# A nanobody against a heavy-metal-associated domain

A histidine sits at the end of a β-strand, the only aromatic residue in a site crowded with glutamates and lysines. That strand, a neighbouring helix and nearby loops form the surface examined here. The target is a cation-transport ATPase from Methanocella, or possibly just its heavy-metal-associated domain, and the binder is a 118-residue nanobody.

Target sequence: MEAKEQKKVVLMLENLSCPDCAMKIGAALKHSKGVFDAEVLYTTSKVRVVYDPKLTKAENFVKIIEDIGYGVKEIKHLS

Starting nanobody: EVQLVESGGGLVQAGGSLRLSCAASGSISDIIVSRWYRQAPGKQRELVASILSSGSTRYVDSVKGRFTISRDNAENTLYLQMNSLKPEDTAVYYCWDLDESYDGEGYWGQGTQVTVSS

The two are predicted to dock like this:
């Protein structure tokens, strides 16, 4: 039996207005362990991540984003 | 509800040191990232340092090598060790925590004044 556990989170960034930066963030998240999908909405400075909670957690996404140079100011779990 | 209280600020001579503390309530058990910000008179609030729960740290260039951020999870306390202080470090310093267990914005402290005289 195959069990798919998915969680969704939206991260609000302090200042994301650059499309190229948004693509870099999106690519980094999509290639990280346990991420099924990542969508970066640069016009609203939001990042939506769909992930396997057995493999990763929101802290890892925050680390990736902050290592690129952007601060995360808010987190919303969508379940 | 999470409450953050800074302490350790004060008046210090240039070249001196201060250690800031930020105490948090016990409901901050799943901290993702903690930060220190500062706001000088007439300026925007700026990031000084951040620390992830993994221990990874980041600093603004102007404080690298002089300031050290750390956290004691057993005491739920965030620290900022400030060495080789300069008059331009004068500001109100704020702590900030983001907790994975709670939705919303991170939690802000009330601020502590640091004044560095020549």
């Amino acid at each position: 039996m195959e069990a798919k556990e998915q969680k969704k989170v939206v991260l609000m960034l302090e200042n994301l207005s650059c499309p190229d930066c948004a693509m870099k963030i999106g690519a980094a998240l999509k290639h990280s362990k346990g991420v099924f999908d990542a969508e970066v909405l640069y016009t609203t400075s939001k990042v939506r991540v769909v992930y396997d909670p057995k493999l990763t957690k929101a802290e890892n996404f925050v680390k990736i984003i902050e290592d690129i140079g952007y601060g995360v100011k808010e987190i919303k779990h969508l379940s | 509800e999470v409450q953050l209280v800074e302490s350790g600020g004060g008046l210090v001579q240039a070249g001196g040191s201060l250690r800031l503390s930020c105490a948090a309530s016990g409901s901050i058990s799943d901290i993702i990232v903690s930060r220190w910000y500062r706001q000088a008179p007439g300026k925007q609030r700026e990031l000084v340092a951040s620390i992830l729960s993994s221990g990874s740290t980041r600093y603004v260039d102007s404080v690298k090598g002089r300031f050290t951020i750390s956290r004691d999870n057993a005491e739920n306390t965030l620290y900022l060790q400030m060495n080789s202080l300069k008059p331009e470090d004068t500001a109100v310093y704020y702590c900030w925590d983001l907790d994975e267990s709670y939705d919303g914005e991170g939690y802000w402290g009330q601020g502590t004044q640091v004044t560095v005289s020549s």

Every structure and outcome below is a computational prediction, untested in the laboratory. Residues are numbered sequentially along each chain, without an antibody numbering scheme.

At the start, the nanobody's CDR1 and CDR2 loops mainly face the target's helix, from Ala58 to Asp67, while CDR3 follows the target's strand, from Lys73 to His77. All substitutions are in the nanobody. Each variant is built on and compared with the current lead, initially the starting design.

## The helix and its margins

What happens when Val33Ala and Arg35Lys in CDR1 join Asp99Val in CDR3? The variant underperforms in silico and is set aside. It has no reliable modelled placement, so only the old contacts offer clues. Arg35 forms salt bridges with the target's Glu14 and Glu66 and hydrogen-bonds to the backbone of Val72, while Val33 and Asp99 only graze the target. Lysine keeps the charge but lacks arginine's broad, branched tip, which may matter, though no substitution is isolated.

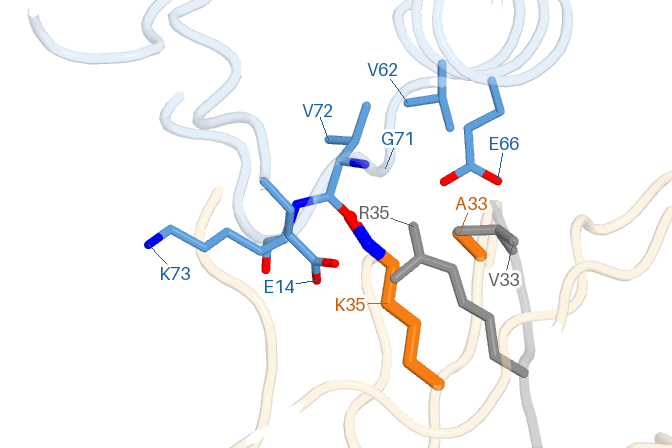
Arg35Lys and Val33Ala near the target's Glu14, Val62, Glu66 and Val72, with old side chains in gray, new ones in orange and target residues in blue. Dashes in these pictures mark polar contacts in a single prediction; the text follows the consensus of the predictions, so the two can differ.

How does Arg58Asn in CDR2 fare alongside Glu100Asp in CDR3? The pair is predicted to diminish binding, again leaving the geometry uncertain. In the current lead, Arg58 hydrogen-bonds to the backbone of the target's Glu66, and Glu100 lies against the target's Lys57 and Ala58 while its backbone bonds to His77. Both replacements are shorter, so either could fall short of its partners.

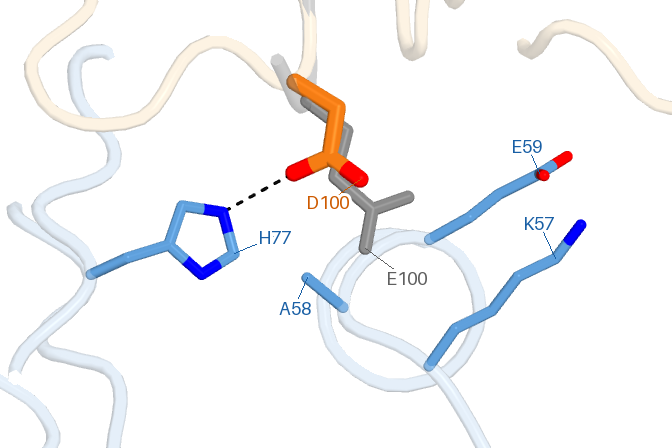
Glu100Asp beside the target's Lys57, Ala58, Glu59 and His77.

What about Leu52His alone, in CDR2? It is predicted to boost binding greatly and becomes the current lead. Leucine simply rests on the target's Lys63. Histidine keeps that contact, extends it to Val62 and hydrogen-bonds to the backbone of Glu59, while the nanobody's Ser54 also settles against Lys63. A flat ring that can both pack and hydrogen-bond seems well matched to this partly polar helix face.

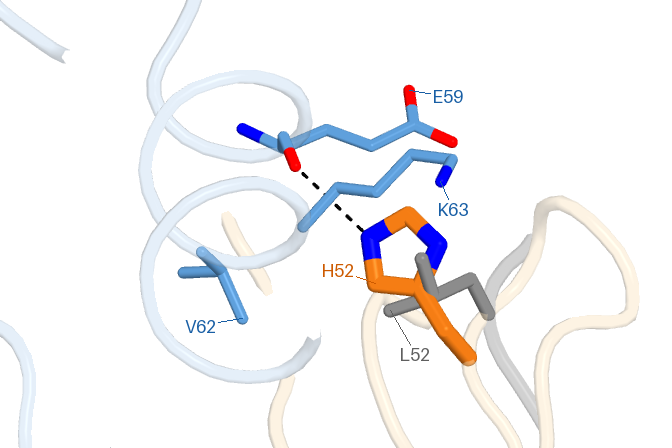
Leu52His with the target's Glu59, Val62 and Lys63.

## The CDR3 and CDR2 loops

Do Tyr102His and Asp103Thr in CDR3 make a difference? Predicted binding is essentially unchanged, and neither is kept. Tyr102 has no lasting contact, and histidine only brushes the target's Ile75 and His77. Threonine reproduces aspartate's packing on the target's Lys76 and its hydrogen bond to the backbone of His77, suggesting that position 103 can manage without a negative charge.

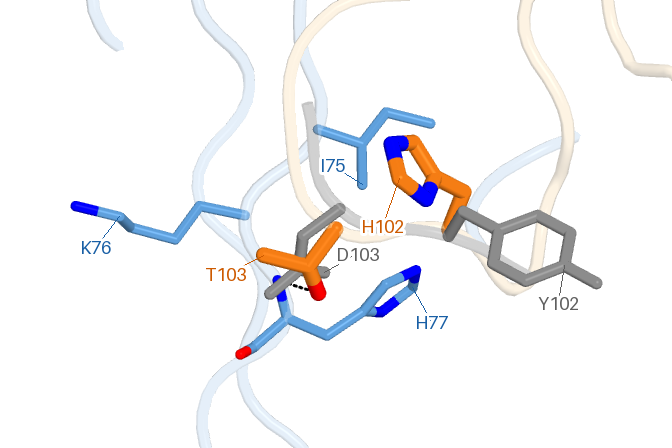
Asp103Thr and Tyr102His near the target's Ile75, Lys76 and His77.

What does Ser54Ala do in CDR2? This variant underperforms in silico. Alanine leans on the target's Lys63 just as serine does, and the nanobody's Glu100 even gains a hydrogen bond to the backbone of the target's Glu59. The contacts leave this result unexplained.

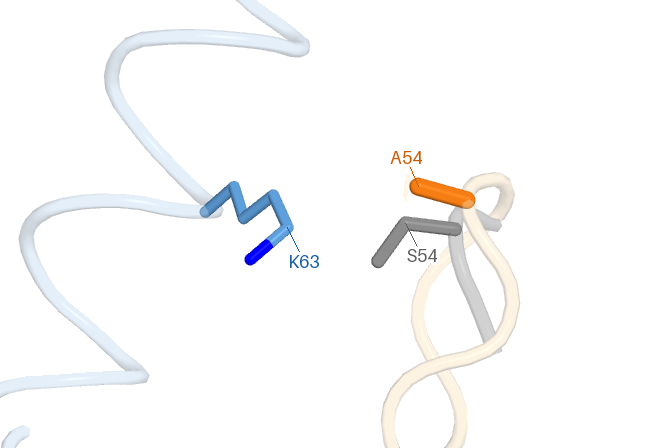
Ser54Ala next to the target's Lys63.

And if CDR3 takes Asp99Pro, Ser101Tyr and Tyr102His together? The combination outperforms the current lead in silico, and all three are carried forward. The new residues make only glancing contact with the target: Pro99 with Ile75, Tyr101 with Lys57 and His77, and His102 with Ile75 and His77. Nearby, the nanobody's Ile32 gains packing on the target's Ala58, and Glu100 bonds to the backbone of Glu59. Proline may help set the loop's shape, but those same gains appear in an earlier variant without a predicted benefit, so the cause remains open.

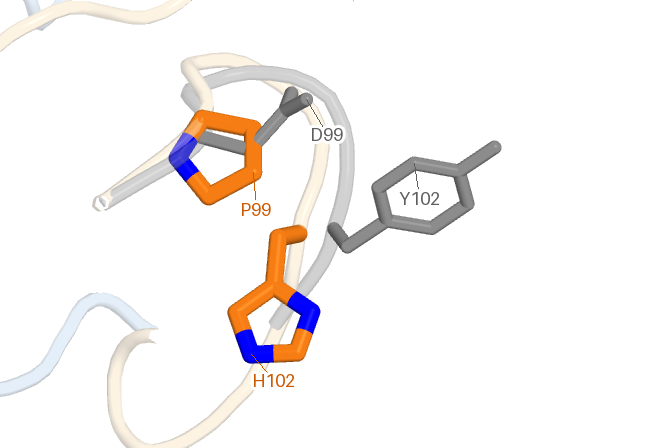
Tyr102His and Asp99Pro, with no target residue close enough to be drawn.

## Across the strand and the helix

Does Trp96Phe, at the base of CDR3, shift the balance? The two designs are about level in silico, so tryptophan stays. Either ring lies against the target's Lys73, whose long hydrocarbon stem suits an aromatic partner. Elsewhere, the nanobody's Arg35 loses its salt bridge to the target's Glu14, while Arg58, Leu98 and Asp103 gain contacts. The smaller ring appears sufficient.

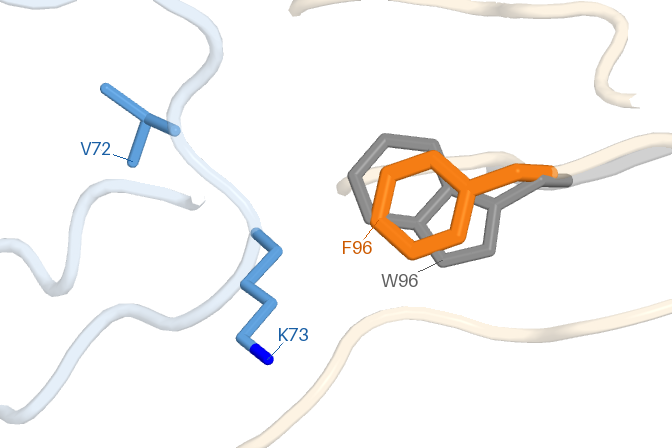
Trp96Phe with the target's Val72 and Lys73.

What does Glu100Asp do on its own? It is predicted to diminish binding. Glutamate packs against the target's Lys57 and Ala58 and hydrogen-bonds to the backbone of Ala58 and Glu59. Aspartate retains only the main-chain bond to the target's His77, and the nanobody's Ile32 loses touch with Ala58. Since the charge is the same, the likely issue is reach: an acid one carbon shorter no longer meets the start of the helix.

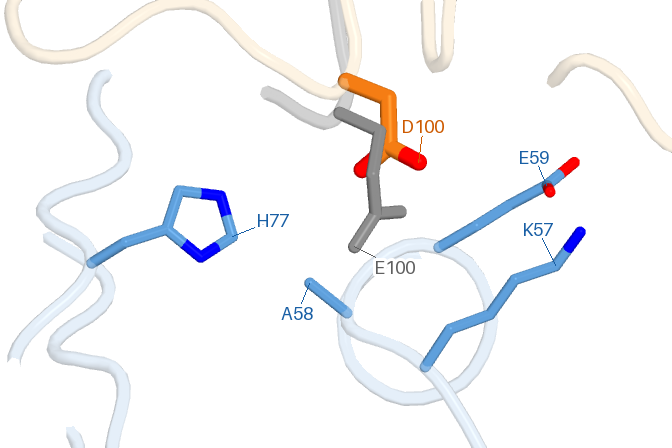
Glu100Asp among the target's Lys57, Ala58, Glu59 and His77.

How do Arg35Phe in CDR1 and Ser56Trp and Arg58His in CDR2 play out? Together they underperform by a wide margin in silico, and no trustworthy arrangement emerges. The variant removes the arginines that pair with the target's Glu14 and Glu66, and puts a large ring where Ser56 just skims the target's Lys63 and Asp67. Lost charge pairing on this acidic patch is a plausible cause, as is crowding.

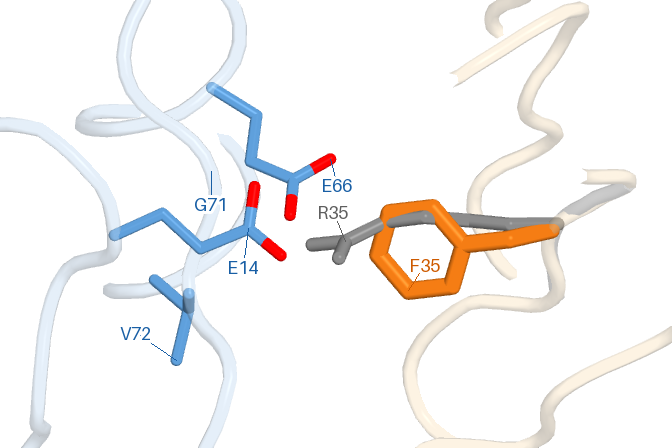
Arg35Phe, laid onto the earlier design's pose, near the target's Glu14, Glu66, Gly71 and Val72.

What follows from Ser53Ile in CDR2 with His102Arg in CDR3? The prediction is for diminished binding. Serine hydrogen-bonds to the target's Glu59, whereas isoleucine can only lie against it. Arg102 also gives up histidine's light contact with the target's Ile75 and His77. Depriving a carboxylate of its polar partner could be costly, although either substitution may contribute.

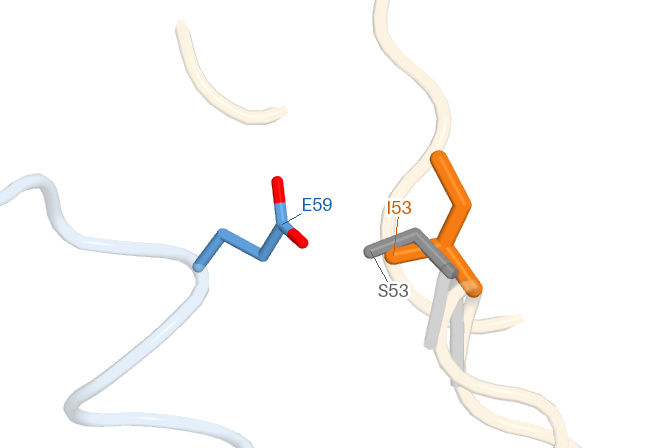
Ser53Ile beside the target's Glu59.

## CDR3 along the strand

What is the effect of Gly104Val? It is predicted to diminish binding sharply. Gly104 pairs backbone to backbone with the target's Ile75, as neighbouring strands do in a sheet. Valine loses that bond and merely grazes the target's Glu74, while the nanobody's Ile32 and Glu100 lose contacts at the helix. Glycine probably permits a close approach or a backbone shape that a branched side chain prevents.

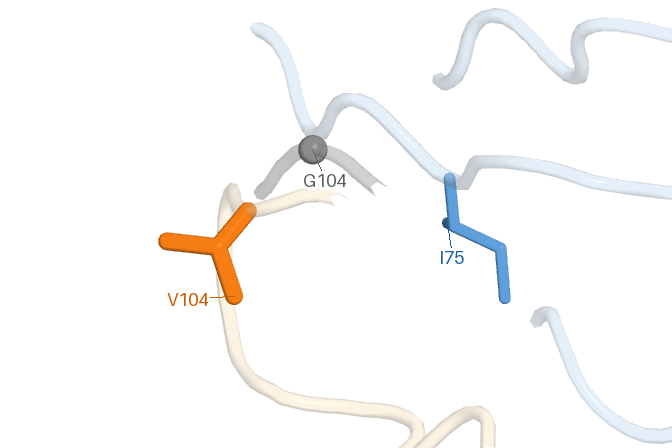
Gly104Val against the target's Ile75.

How about Glu100Phe? This variant heavily underperforms in silico. The ring packs on the target's Ala58 and Glu59, and the main-chain bond to His77 survives, but the contact with Lys57 and the hydrogen bonds to the helix backbone disappear. The first turn of a helix exposes backbone NH groups that welcome a carboxylate. Taken with the aspartate result, this suggests that position 100 needs both length and a hydrogen-bond acceptor.

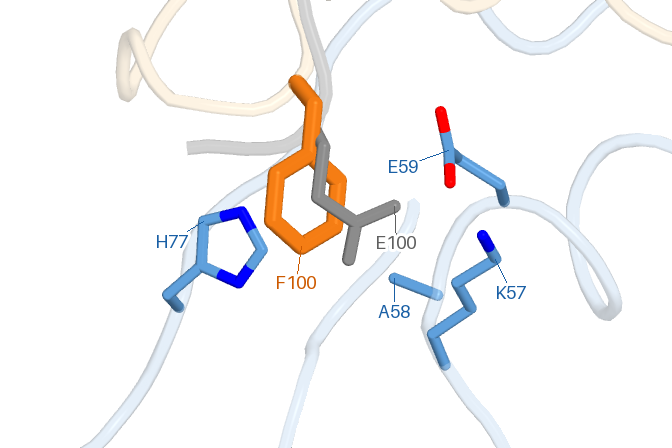
Glu100Phe with the target's Lys57, Ala58, Glu59 and His77.

Where does Leu98Tyr take the design? It is predicted to diminish binding substantially. Leucine packs on the target's Ile75; tyrosine does too, adding contact with Glu74 and a hydrogen bond to the backbone of Ile75. Yet the nanobody's Glu100 trades its packing on the target's Lys57 for a salt bridge and loses its bond to Ala58, from which Ile32 also parts. The larger ring may push the loop out of position, so that local gains cost more elsewhere.

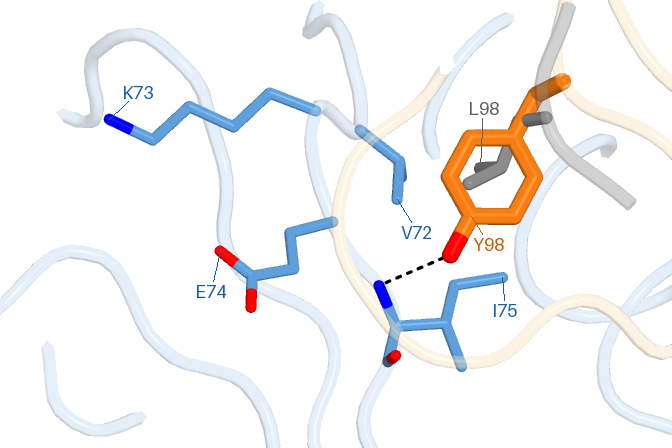
Leu98Tyr along the target's Val72, Lys73, Glu74 and Ile75.

What comes of Trp96Ile and Glu105Trp, near opposite ends of CDR3? The pair underperforms markedly in silico, with no dependable structure for the complex. In the current lead, Trp96 covers the target's Lys73, and Glu105 lies against the target's Glu74 despite their like charges. Isoleucine lacks the flat face shared by tryptophan and phenylalanine, and Trp105 adds considerable bulk. Either could upset the fit.

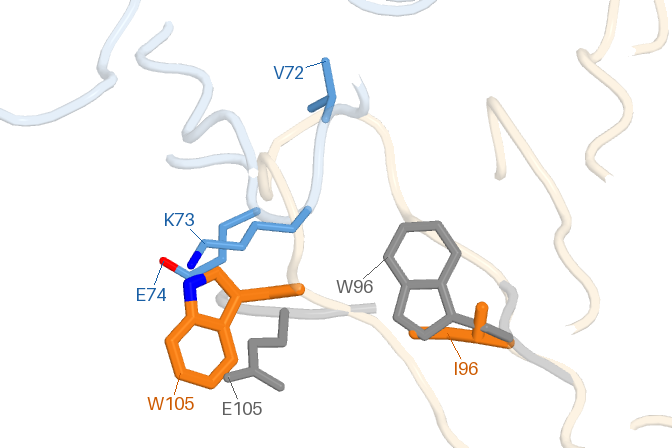
Glu105Trp and Trp96Ile, laid onto the earlier design's pose, near the target's Val72, Lys73 and Glu74.

And the neighbouring pair Asp103Met and Gly104Tyr? A large drop in binding is predicted. Neither new residue keeps a stable contact, so Asp103's hold on the target's Lys76 and His77 vanishes along with Gly104's pairing to Ile75. The nanobody's Leu98 gains packing on the target's Val72 and Lys73, but Ile32 and Glu100 lose contacts at the helix. This echoes the valine result at position 104, though methionine may share the responsibility.

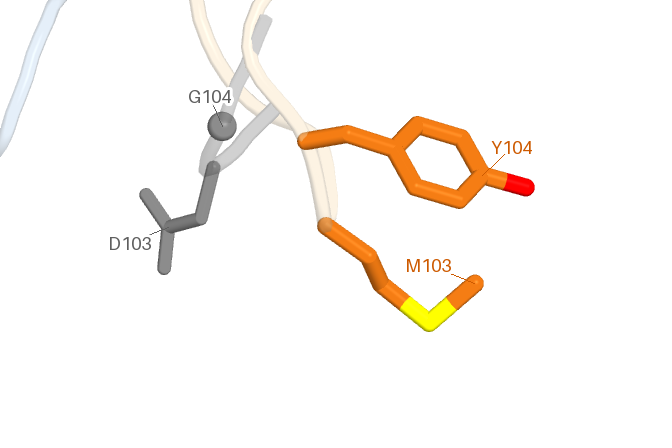
Asp103Met and Gly104Tyr, with the old binder laid onto the new pose and no target residue close enough to be drawn.

## The rim of the interface

What happens with Ser56Gly in CDR2 plus Pro99Tyr and Glu100Tyr in CDR3? In silico, the variant severely underperforms, and its position on the target is unresolved. Ser56 and Pro99 have only marginal contacts to lose, whereas Glu100 engages the start of the target's helix. Its removal fits the earlier results at that position, but losing proline or adding glycine could also loosen the loops.

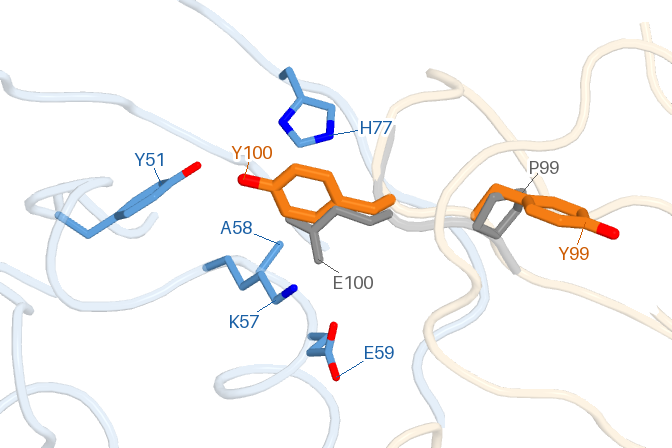
Glu100Tyr and Pro99Tyr near the target's Tyr51, Lys57, Ala58, Glu59 and His77.

How does the design respond to Ser53Arg in CDR2 and Tyr101Leu in CDR3? The pair is predicted to diminish binding. Arginine replaces serine's hydrogen bond to the target's Glu59 with a salt bridge, but also brings positive charge close to the target's Lys57. Leu101 still brushes the target's His77 while losing tyrosine's slight contact with Lys57. Repulsion may offset the salt bridge, or position 53 may simply prefer a small residue; the paired substitution prevents a firm answer.

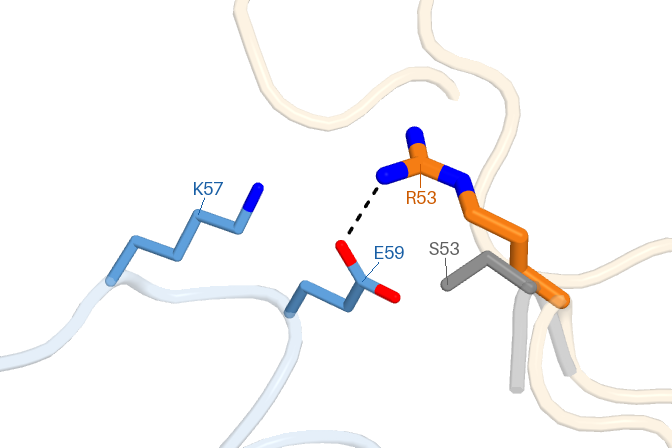
Ser53Arg with the target's Lys57 and Glu59.

What do Val33Gln in CDR1 and Glu105Pro in CDR3 bring? They outperform the current lead in silico and are both kept. Where valine only skims the helix, glutamine hydrogen-bonds to the target's Glu66. Proline preserves the packing on the target's Glu74 while removing the neighbouring negative charge. The nanobody's Arg58 also gains a salt bridge to the target's Asp67, although His52 loses contact with Val62 and Ser54 with Lys63. Both substitutions make chemical sense, and neither can be credited alone.

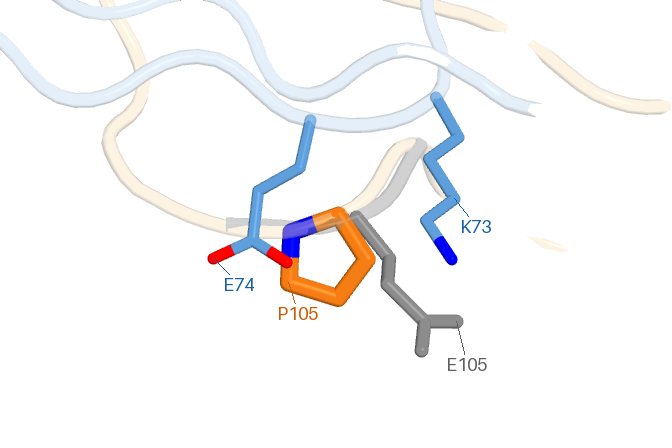
Glu105Pro beside the target's Lys73 and Glu74.

## The whole interface

The best design overall carries Val33Gln, Leu52His, Asp99Pro, Ser101Tyr, Tyr102His and Glu105Pro. It far outperforms the starting nanobody in silico, and its interface is modelled with confidence.

Final nanobody: EVQLVESGGGLVQAGGSLRLSCAASGSISDIIQSRWYRQAPGKQRELVASIHSSGSTRYVDSVKGRFTISRDNAENTLYLQMNSLKPEDTAVYYCWDLPEYHDGPGYWGQGTQVTVSS

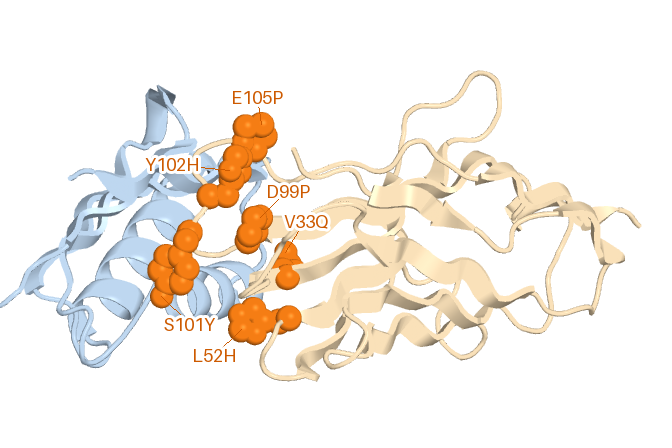
The final complex, with the target in pale blue, the nanobody in pale orange and the side chains that differ from the start as orange spheres.

Along the target's helix, the predictions favor side chains that combine packing with hydrogen bonding. The clearest cases are the nanobody's His52, against the target's Glu59 and Lys63, and Glu100, long enough to reach the backbone where the helix begins. Ile32 supplies nonpolar packing, and serines are preferred at 54 and, less certainly, 53. The target's acidic Glu14, Glu66 and Asp67 appear to suit Arg35, Arg58 and Gln33, though the evidence comes from combined substitutions.

Along the target's strand, the predictions favor a close backbone fit. The nanobody's Gly104 and Gly106 pair with the target's Ile75 and Lys73, supported by an aromatic ring at 96, a compact leucine at 98, a small polar residue at 103 and, tentatively, an uncharged proline at 105. They argue against added bulk at 98 or 104, a shorter or aromatic residue at 100, and stripping the arginines from the acidic patch. Above all, the predictions favor a CDR3 that holds the strand and the start of the helix at once.